Changing a minibinder against shikimate kinase 1

An arginine projects from a helix of shikimate kinase 1 of Enterobacteriaceae, and the starting 68-residue minibinder surrounded it with acidic side chains. The binder also paired its second strand with a strand of this target and laid its helix across a largely nonpolar surface. All structures and binding effects described here were computed, not measured.

Target sequence: MMQPLYLVGPRGCGKTTIGMALAQATGFRFTDTDRWLQSYAQMSVADIVEKEGWEGFRVRETTALEAVSAPSTVVATGGGIILTEYNRRYMRRVGVVIYLCAPVATLVNRLEAEPEVELRPTLTGKPLNEEVREVLDQRDALYRENGALHY

Starting binder: GVEAELYMDNGSATIIVRERKRKDDDDEDADDEEREDREMLEAALPLLRVYYRLRARRERRRRRRRRR

A model of the two together, with the target as the first chain:
């Protein structure tokens, strides 16, 4: 029985592209929690956040995580999925977590190249490179969490 | 370069794949990102195979203990 593989990491780290390539290499199915929840809600992430707040988005995010989790499946996750403790425990319990780390400069370069970067709400209102650094500083431990909550 | 580490704890597993800094991004485009993504995949796959191998060994050990 092959467990699901969860790709975690900040936006721009390659979760979708690497996830699809990993699924192809393993013969696993590929799914993406943000794509799933947007399709289910018939709303973009930005629309969900605008209408329901981040709290509403996080509820939908957990629902998506549970809905897409299946054996032999690669699951690309949103950058904030690790903010919810239930999600971290779920992924560790159910499957294998793969944390994709990239330097701040690499993340900024990749995000600046994305045509949709201006459509998402900023978290801080700061220039992109400063926001990426702050977000990664805040979240790196959560992405690395392998047993931190146990002790 | 790309480095990867496998962590196993109490039945769970995490693979951390870290891209080392690249010196040249002047001409970065989709081809460079594809190469970097492929390198990260190639670092992760062997560790994933090791994990499944170790998991299978642990399952055989558990079955032997239950039968004793």
């Amino acid at each position: 029985m092959m467990q699901p593989l969860y790709l975690v990491g900040p936006r721009g780290c390659g979760k979708t592209t690497i996830g699809m390539a990993l699924a192809q290499a393993t013969g696993f199915r590929f799914t993406d929690t943000d794509r799933w929840l947007q399709s289910y809600a018939q709303m973009s992430v930005a629309d969900i956040v605008e209408k329901e707040g981040w709290e509403g988005f996080r509820v939908r995010e957990t629902t998506a995580l549970e809905a897409v989790s299946a054996p032999s499946t690669v699951v690309a996750t949103g950058g904030g999925i690790i903010l919810t403790e239930y999600n971290r425990r779920y992924m560790r319990r159910v499957g294998v977590v793969i944390y994709l780390c990239a330097p701040v400069a690499t993340l900024v370069n990749r995000l600046e190249a994305e045509p949709e970067v201006e459509l998402r709400p900023t978290l801080t209102g700061k220039p992109l490179n400063e926001e990426v650094r702050e977000v990664l500083d805040q979240r790196d431990a959560l992405y690395r969490e392998n047993g931190a909550l146990h002790y | 370069g790309v480095e990867a580490e496998l962590y196993m704890d109490n039945g769970s597993a995490t693979i951390i794949v870290r891209e080392r800094k690249r010196k040249d991004d002047d001409d970065e485009d989709a081809d460079d990102e594809e190469r970097e993504d492929r390198e990260m995949l190639e670092a992760a796959l062997p560790l994933l195979r090791v994990y499944y191998r170790l998991r299978a060994r642990r399952e055989r050990r558990r079955r032997r203990r239950r039968r004793r």

Each design was made from, and compared with, the best so far, called the working design. Changes always refer to binder residues.

1. With Ala13 to Phe, Ile15 to Leu and Asp37 to Gln, the binder was predicted to bind far less tightly. Ala13 and Ile15 had made backbone hydrogen bonds to the target's strand, while helix residue Asp37 had formed a salt bridge with target Arg110. The variant could not be placed reliably on the target, so no single change could be blamed. None was kept.

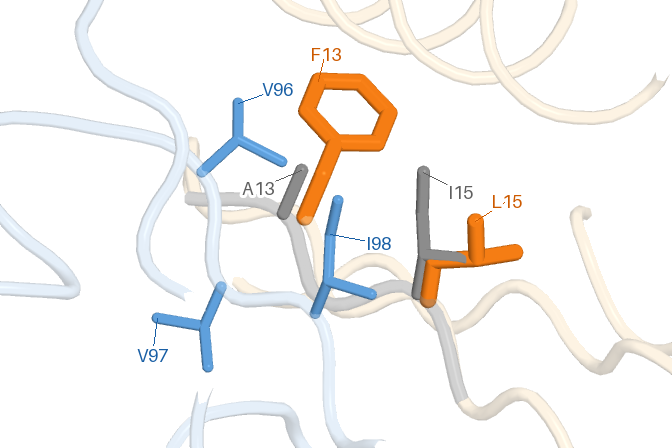
Ile15 to Leu and Ala13 to Phe near target Val96, Val97 and Ile98, with old side chains gray, new ones orange and target residues blue. The close-ups each come from a single predicted structure, whose polar contacts are dashed; the text follows the consensus of the predictions, so the two can differ.

2. The predicted effect of Asp37 to Phe on binding was positive. The aspartate had touched target Ile18 and paired with Arg110. The ring gave up that salt bridge but lay against both residues and reached the target's Cys13, Gly14 and Thr17. Covering this broad patch probably outweighed the lost charge pair. This became the working design.

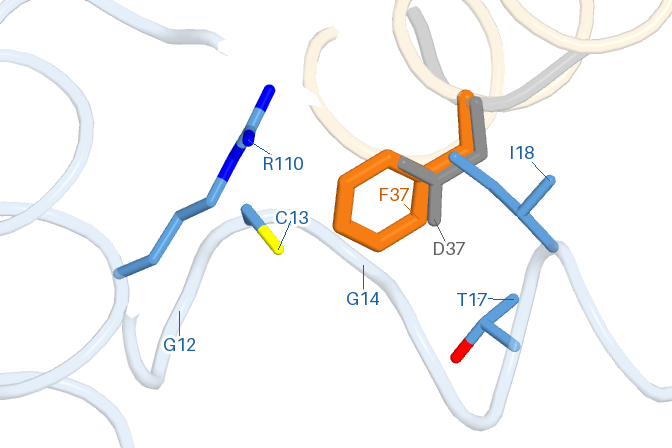
Asp37 to Phe among target Cys13, Gly14, Thr17, Ile18 and Arg110.

3. The binder was changed by Ser12 to Val, and predicted binding was impaired. Both side chains rested against target Arg92 from the binder's second strand, so the contacts did not explain the loss. A branched, nonpolar group may suit this charged neighbour poorly. Serine stayed.

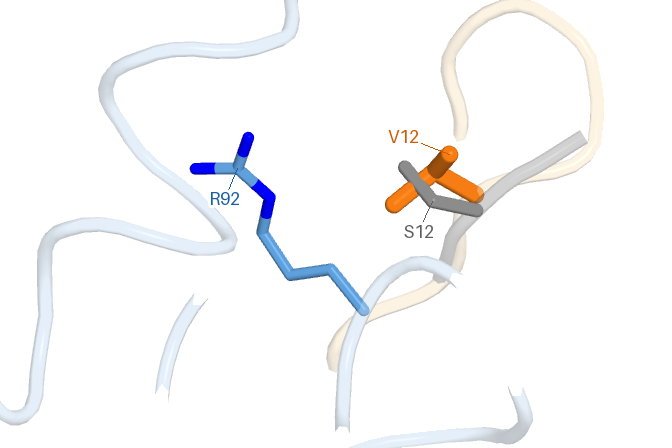
Ser12 to Val beside target Arg92.

4. Under Leu41 to Ala, modelled binding was essentially unaffected. Leucine had reached from the binder's helix to target Ala21 and Leu22, whereas alanine touched only Leu22. The extra bulk apparently contributed little, but with nothing gained, leucine remained.

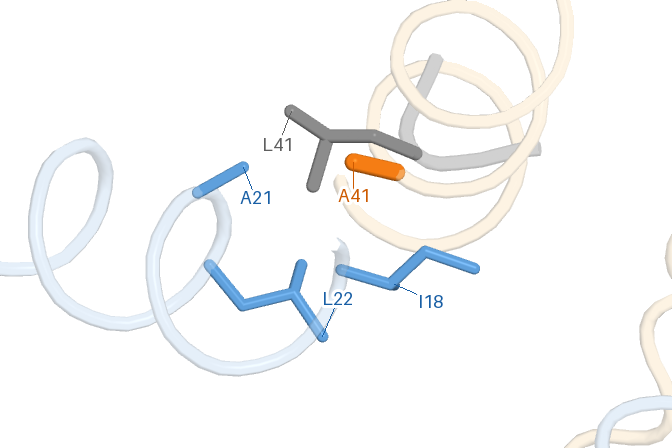
Leu41 to Ala near target Ile18, Ala21 and Leu22.

5. The variant combining Glu19 to Asp, Glu36 to Asp and Phe37 to Ile was predicted to bind less tightly. On the strand, Asp19 kept the salt bridge to target Arg110 but lost contact with Ala102. On the helix, Asp36 scarcely reached Arg110, and Ile37 retained only target Thr17 of the ring's five partners. Any of these losses could have mattered, and all three changes were dropped.

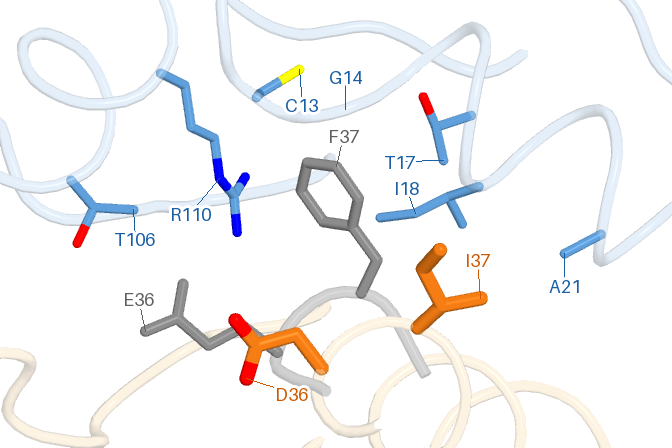
Phe37 to Ile and Glu36 to Asp near target Thr17, Ile18 and Arg110.

6. The effect of Leu48 to Ser on computed binding was strongly negative. This helix position faced target Leu5, and serine still touched it. A small hydroxyl-bearing side chain, however, buries much less nonpolar surface than leucine and is costly to shield from water, which probably accounted for the loss. Leucine was retained.

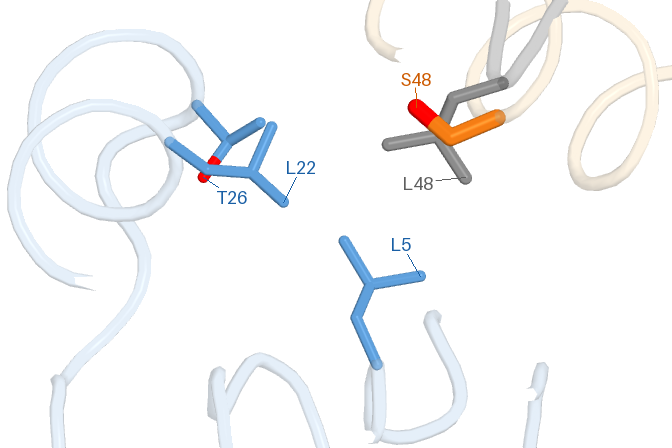
Leu48 to Ser near target Leu5, Leu22 and Thr26.

7. Changing Phe37 to Leu brought a predicted impairment of binding. Leucine kept target Thr17 and Ile18 but lost Cys13, Gly14 and Arg110. Nonpolar character alone therefore seemed insufficient: the patch appeared to need the reach and flat face of a ring, which can also lie against an arginine side chain. Phenylalanine stayed.

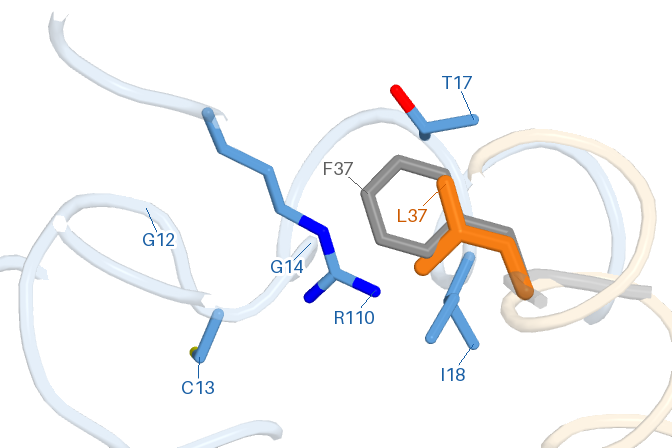
Phe37 to Leu among target Cys13, Gly14, Thr17, Ile18 and Arg110.

8. Under Gly11 to Val, Leu41 to His and Arg55 to Gln, predicted binding was much worse, and no dependable complex emerged. Loop residue Gly11 had only grazed target Gln3, Arg55 had hydrogen-bonded to it, and Leu41 had met target Ala21 and Leu22. A strained loop, a buried polar ring or a lost hydrogen bond were all possible causes. The changes were discarded.

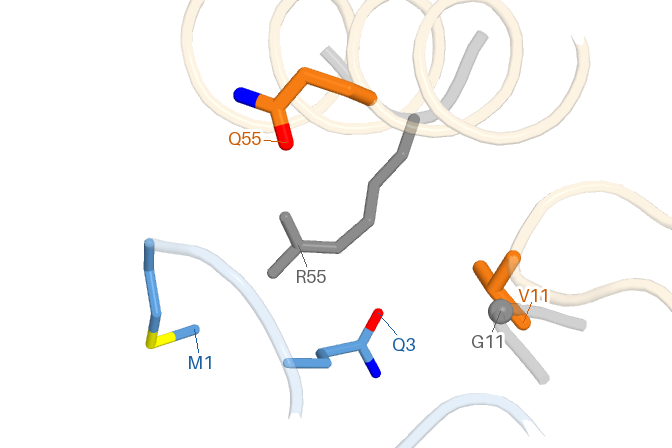
Arg55 to Gln and Gly11 to Val near target Met1 and Gln3, with the variant laid onto the earlier design's pose.

9. The Glu19 to Leu variant was predicted to bind more tightly. At this strand position, leucine preserved the backbone hydrogen bond to target Cys101 and the contact with Ala102. It surrendered the salt bridge to target Arg110 and added packing against Pro103. The alanine and proline apparently favored a nonpolar partner, and this became the working design.

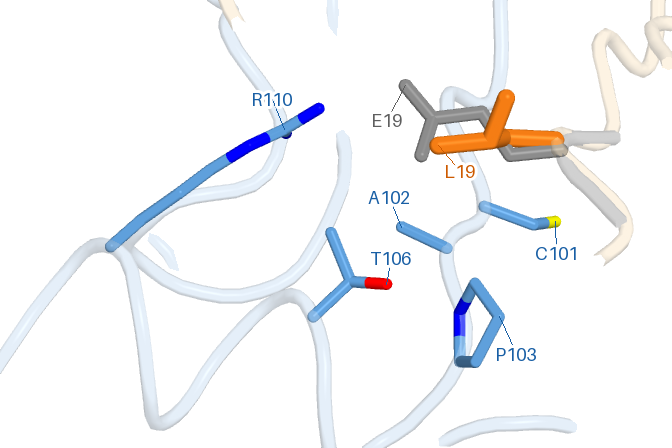
Glu19 to Leu near target Cys101, Ala102, Pro103 and Arg110.

10. The joint effect of Ser12 to Glu, Lys21 to Pro and Tyr52 to Trp on predicted binding was positive. Glu12 added a salt bridge with target Arg92. In the loop, Pro21 settled against target Pro103, which lysine had only brushed. On the helix, Trp52 kept target Met2 and gained Phe28, though tyrosine's hydrogen bond to the Gln3 backbone disappeared. The credit could not be divided, and all three entered the working design.

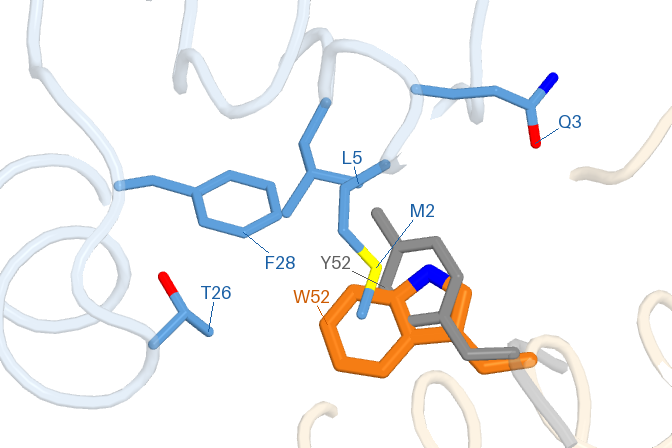
Tyr52 to Trp near target Met2, Gln3 and Phe28.

11. The binder was changed by Glu36 to Asp, with no net effect on modelled binding. The shorter acid still formed a salt bridge with target Arg110, and binder Glu33 gained one too. Side-chain length thus seemed unimportant here, at least in this setting. Glutamate remained.

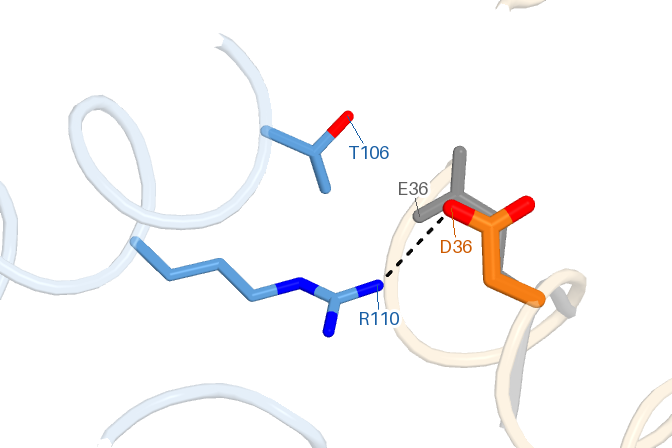
Glu36 to Asp near target Thr106 and Arg110.

12. Under Tyr7 to His, Asp25 to Glu and Glu33 to Thr, predicted binding was about the same. On the first strand, His7 lost tyrosine's contact with target Ala148 and only skimmed Gly147. Loop position 25 had no lasting target contact with either acid, and Thr33 touched target Arg110 as glutamate had. These positions appeared tolerant, and the working design stood.

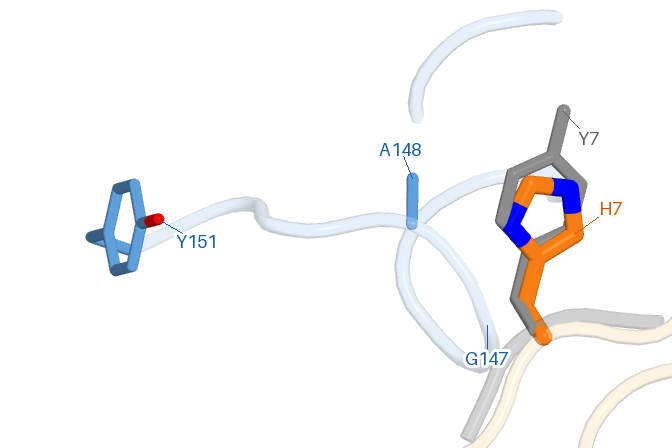
Tyr7 to His near target Gly147, Ala148 and Tyr151.

13. The Thr14 to Val variant was expected to bind about as tightly as the working design. Valine kept the contact with target Val97 and exchanged Asn146 for Gly147. The two side chains have similar shapes and both suit strands, so the hydroxyl seemed dispensable. Threonine was left in place.

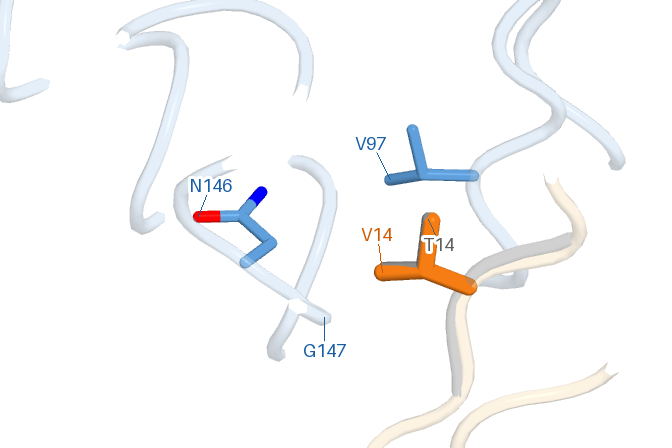
Thr14 to Val near target Val97, Asn146 and Gly147.

14. The effect of Ile16 to Tyr, Arg18 to Asp and Met40 to Ile on computed binding was strongly negative. On the strand, Tyr16 kept target Tyr99 and added Gly147 and Arg144, including a hydrogen bond to the latter's backbone, while Asp18 nearly lost target Cys101. On the helix, Ile40 touched target Ile18 but missed methionine's other partner, Leu100. Several contacts elsewhere also vanished. Lost packing may have outweighed the additions, but no change was isolated, and none was kept.

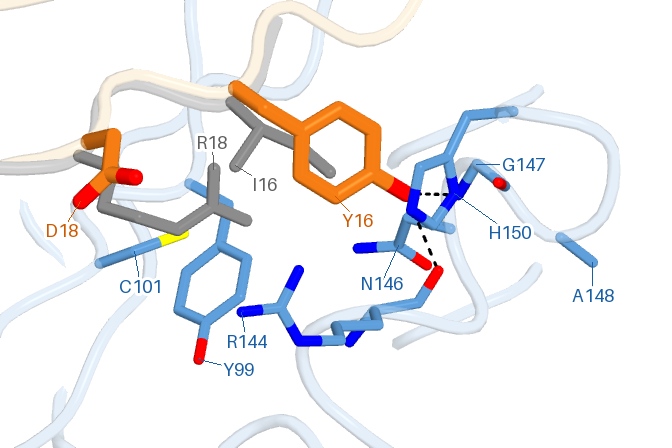
Ile16 to Tyr and Arg18 to Asp near target Tyr99, Cys101, Arg144 and Gly147.

15. Changing Glu12 to Gln, Arg18 to Thr and Glu36 to Asp had no net effect on predicted binding. Gln12 lay against target Arg92 without a salt bridge, Thr18 maintained contact with target Cys101, and Asp36 still paired with target Arg110. Unless opposing effects cancelled, neither position 12 nor position 18 needed a charge. The working design was unchanged.

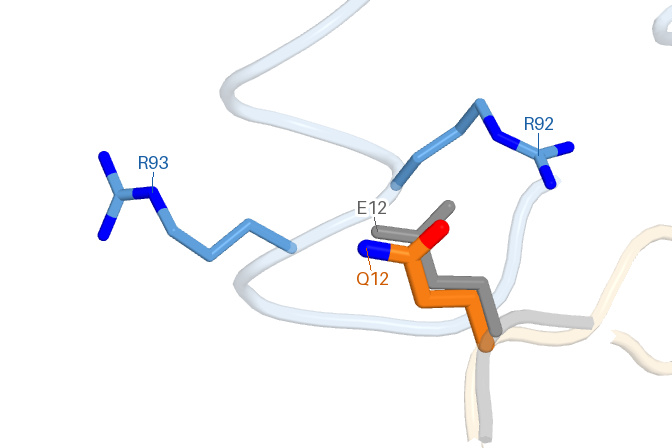
Glu12 to Gln near target Arg92 and Arg93.

16. Under Asp25 to Glu, modelled binding was unaffected. Neither loop residue made a persistent contact with the target, so a longer acid presumably had little to offer. Aspartate stayed.

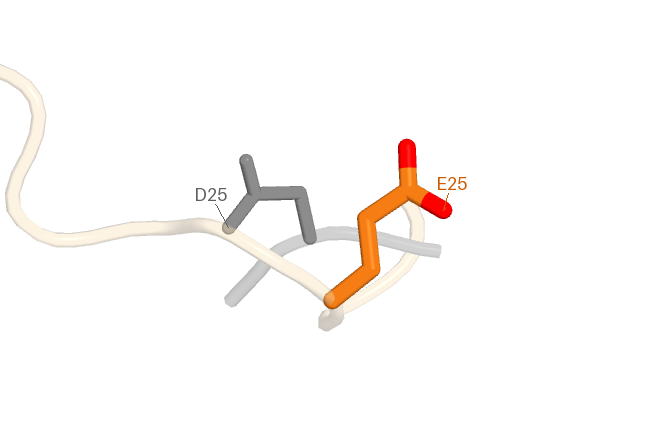
Asp25 to Glu, with no target residue close enough to be drawn.

The best overall was design 10, carrying Ser12 to Glu, Glu19 to Leu, Lys21 to Pro, Asp37 to Phe and Tyr52 to Trp. Its interface was modelled with confidence, and it was predicted to bind far better than the starting binder.

Final binder: GVEAELYMDNGEATIIVRLRPRKDDDDEDADDEEREFREMLEAALPLLRVYWRLRARRERRRRRRRRR

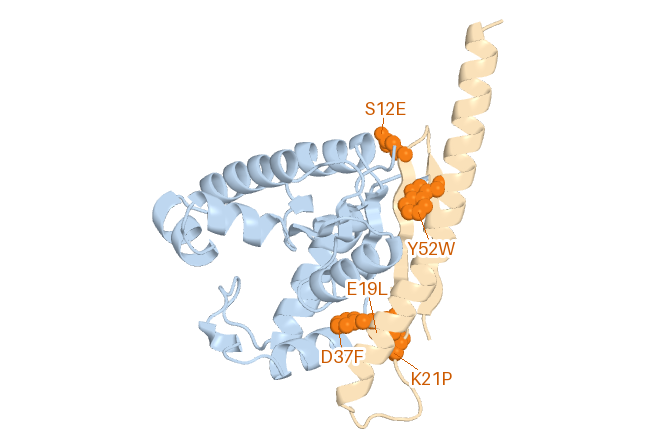
The whole final complex, with the target pale blue, the binder pale orange and side chains that differ from the start as orange spheres.

The predictions favored a binder whose strand residues 13, 15, 17 and 19 hydrogen-bonded to the backbone of target Val97, Tyr99 and Cys101, supported by nonpolar packing. The clearest preferences were an aromatic ring at 37 over target Cys13, Gly14, Thr17 and Ile18, leucine at 19 against target Ala102 and Pro103, and leucine at 48 against target Leu5. At 19 and 37, packing was preferred to a salt bridge with target Arg110, which binder position 36 could still supply with either acid. A polar residue at 12, Pro21 and Trp52 were favored as a group, while positions 7, 14, 25 and 33 tolerated substitution and 41 accepted alanine. The predictions argued against valine at 12, leucine in place of the ring at 37 and serine at 48. Less certainly, they advised against bulkier residues at 13 and 16, histidine at 41, and giving up the reach of binder Met40 to target Leu100.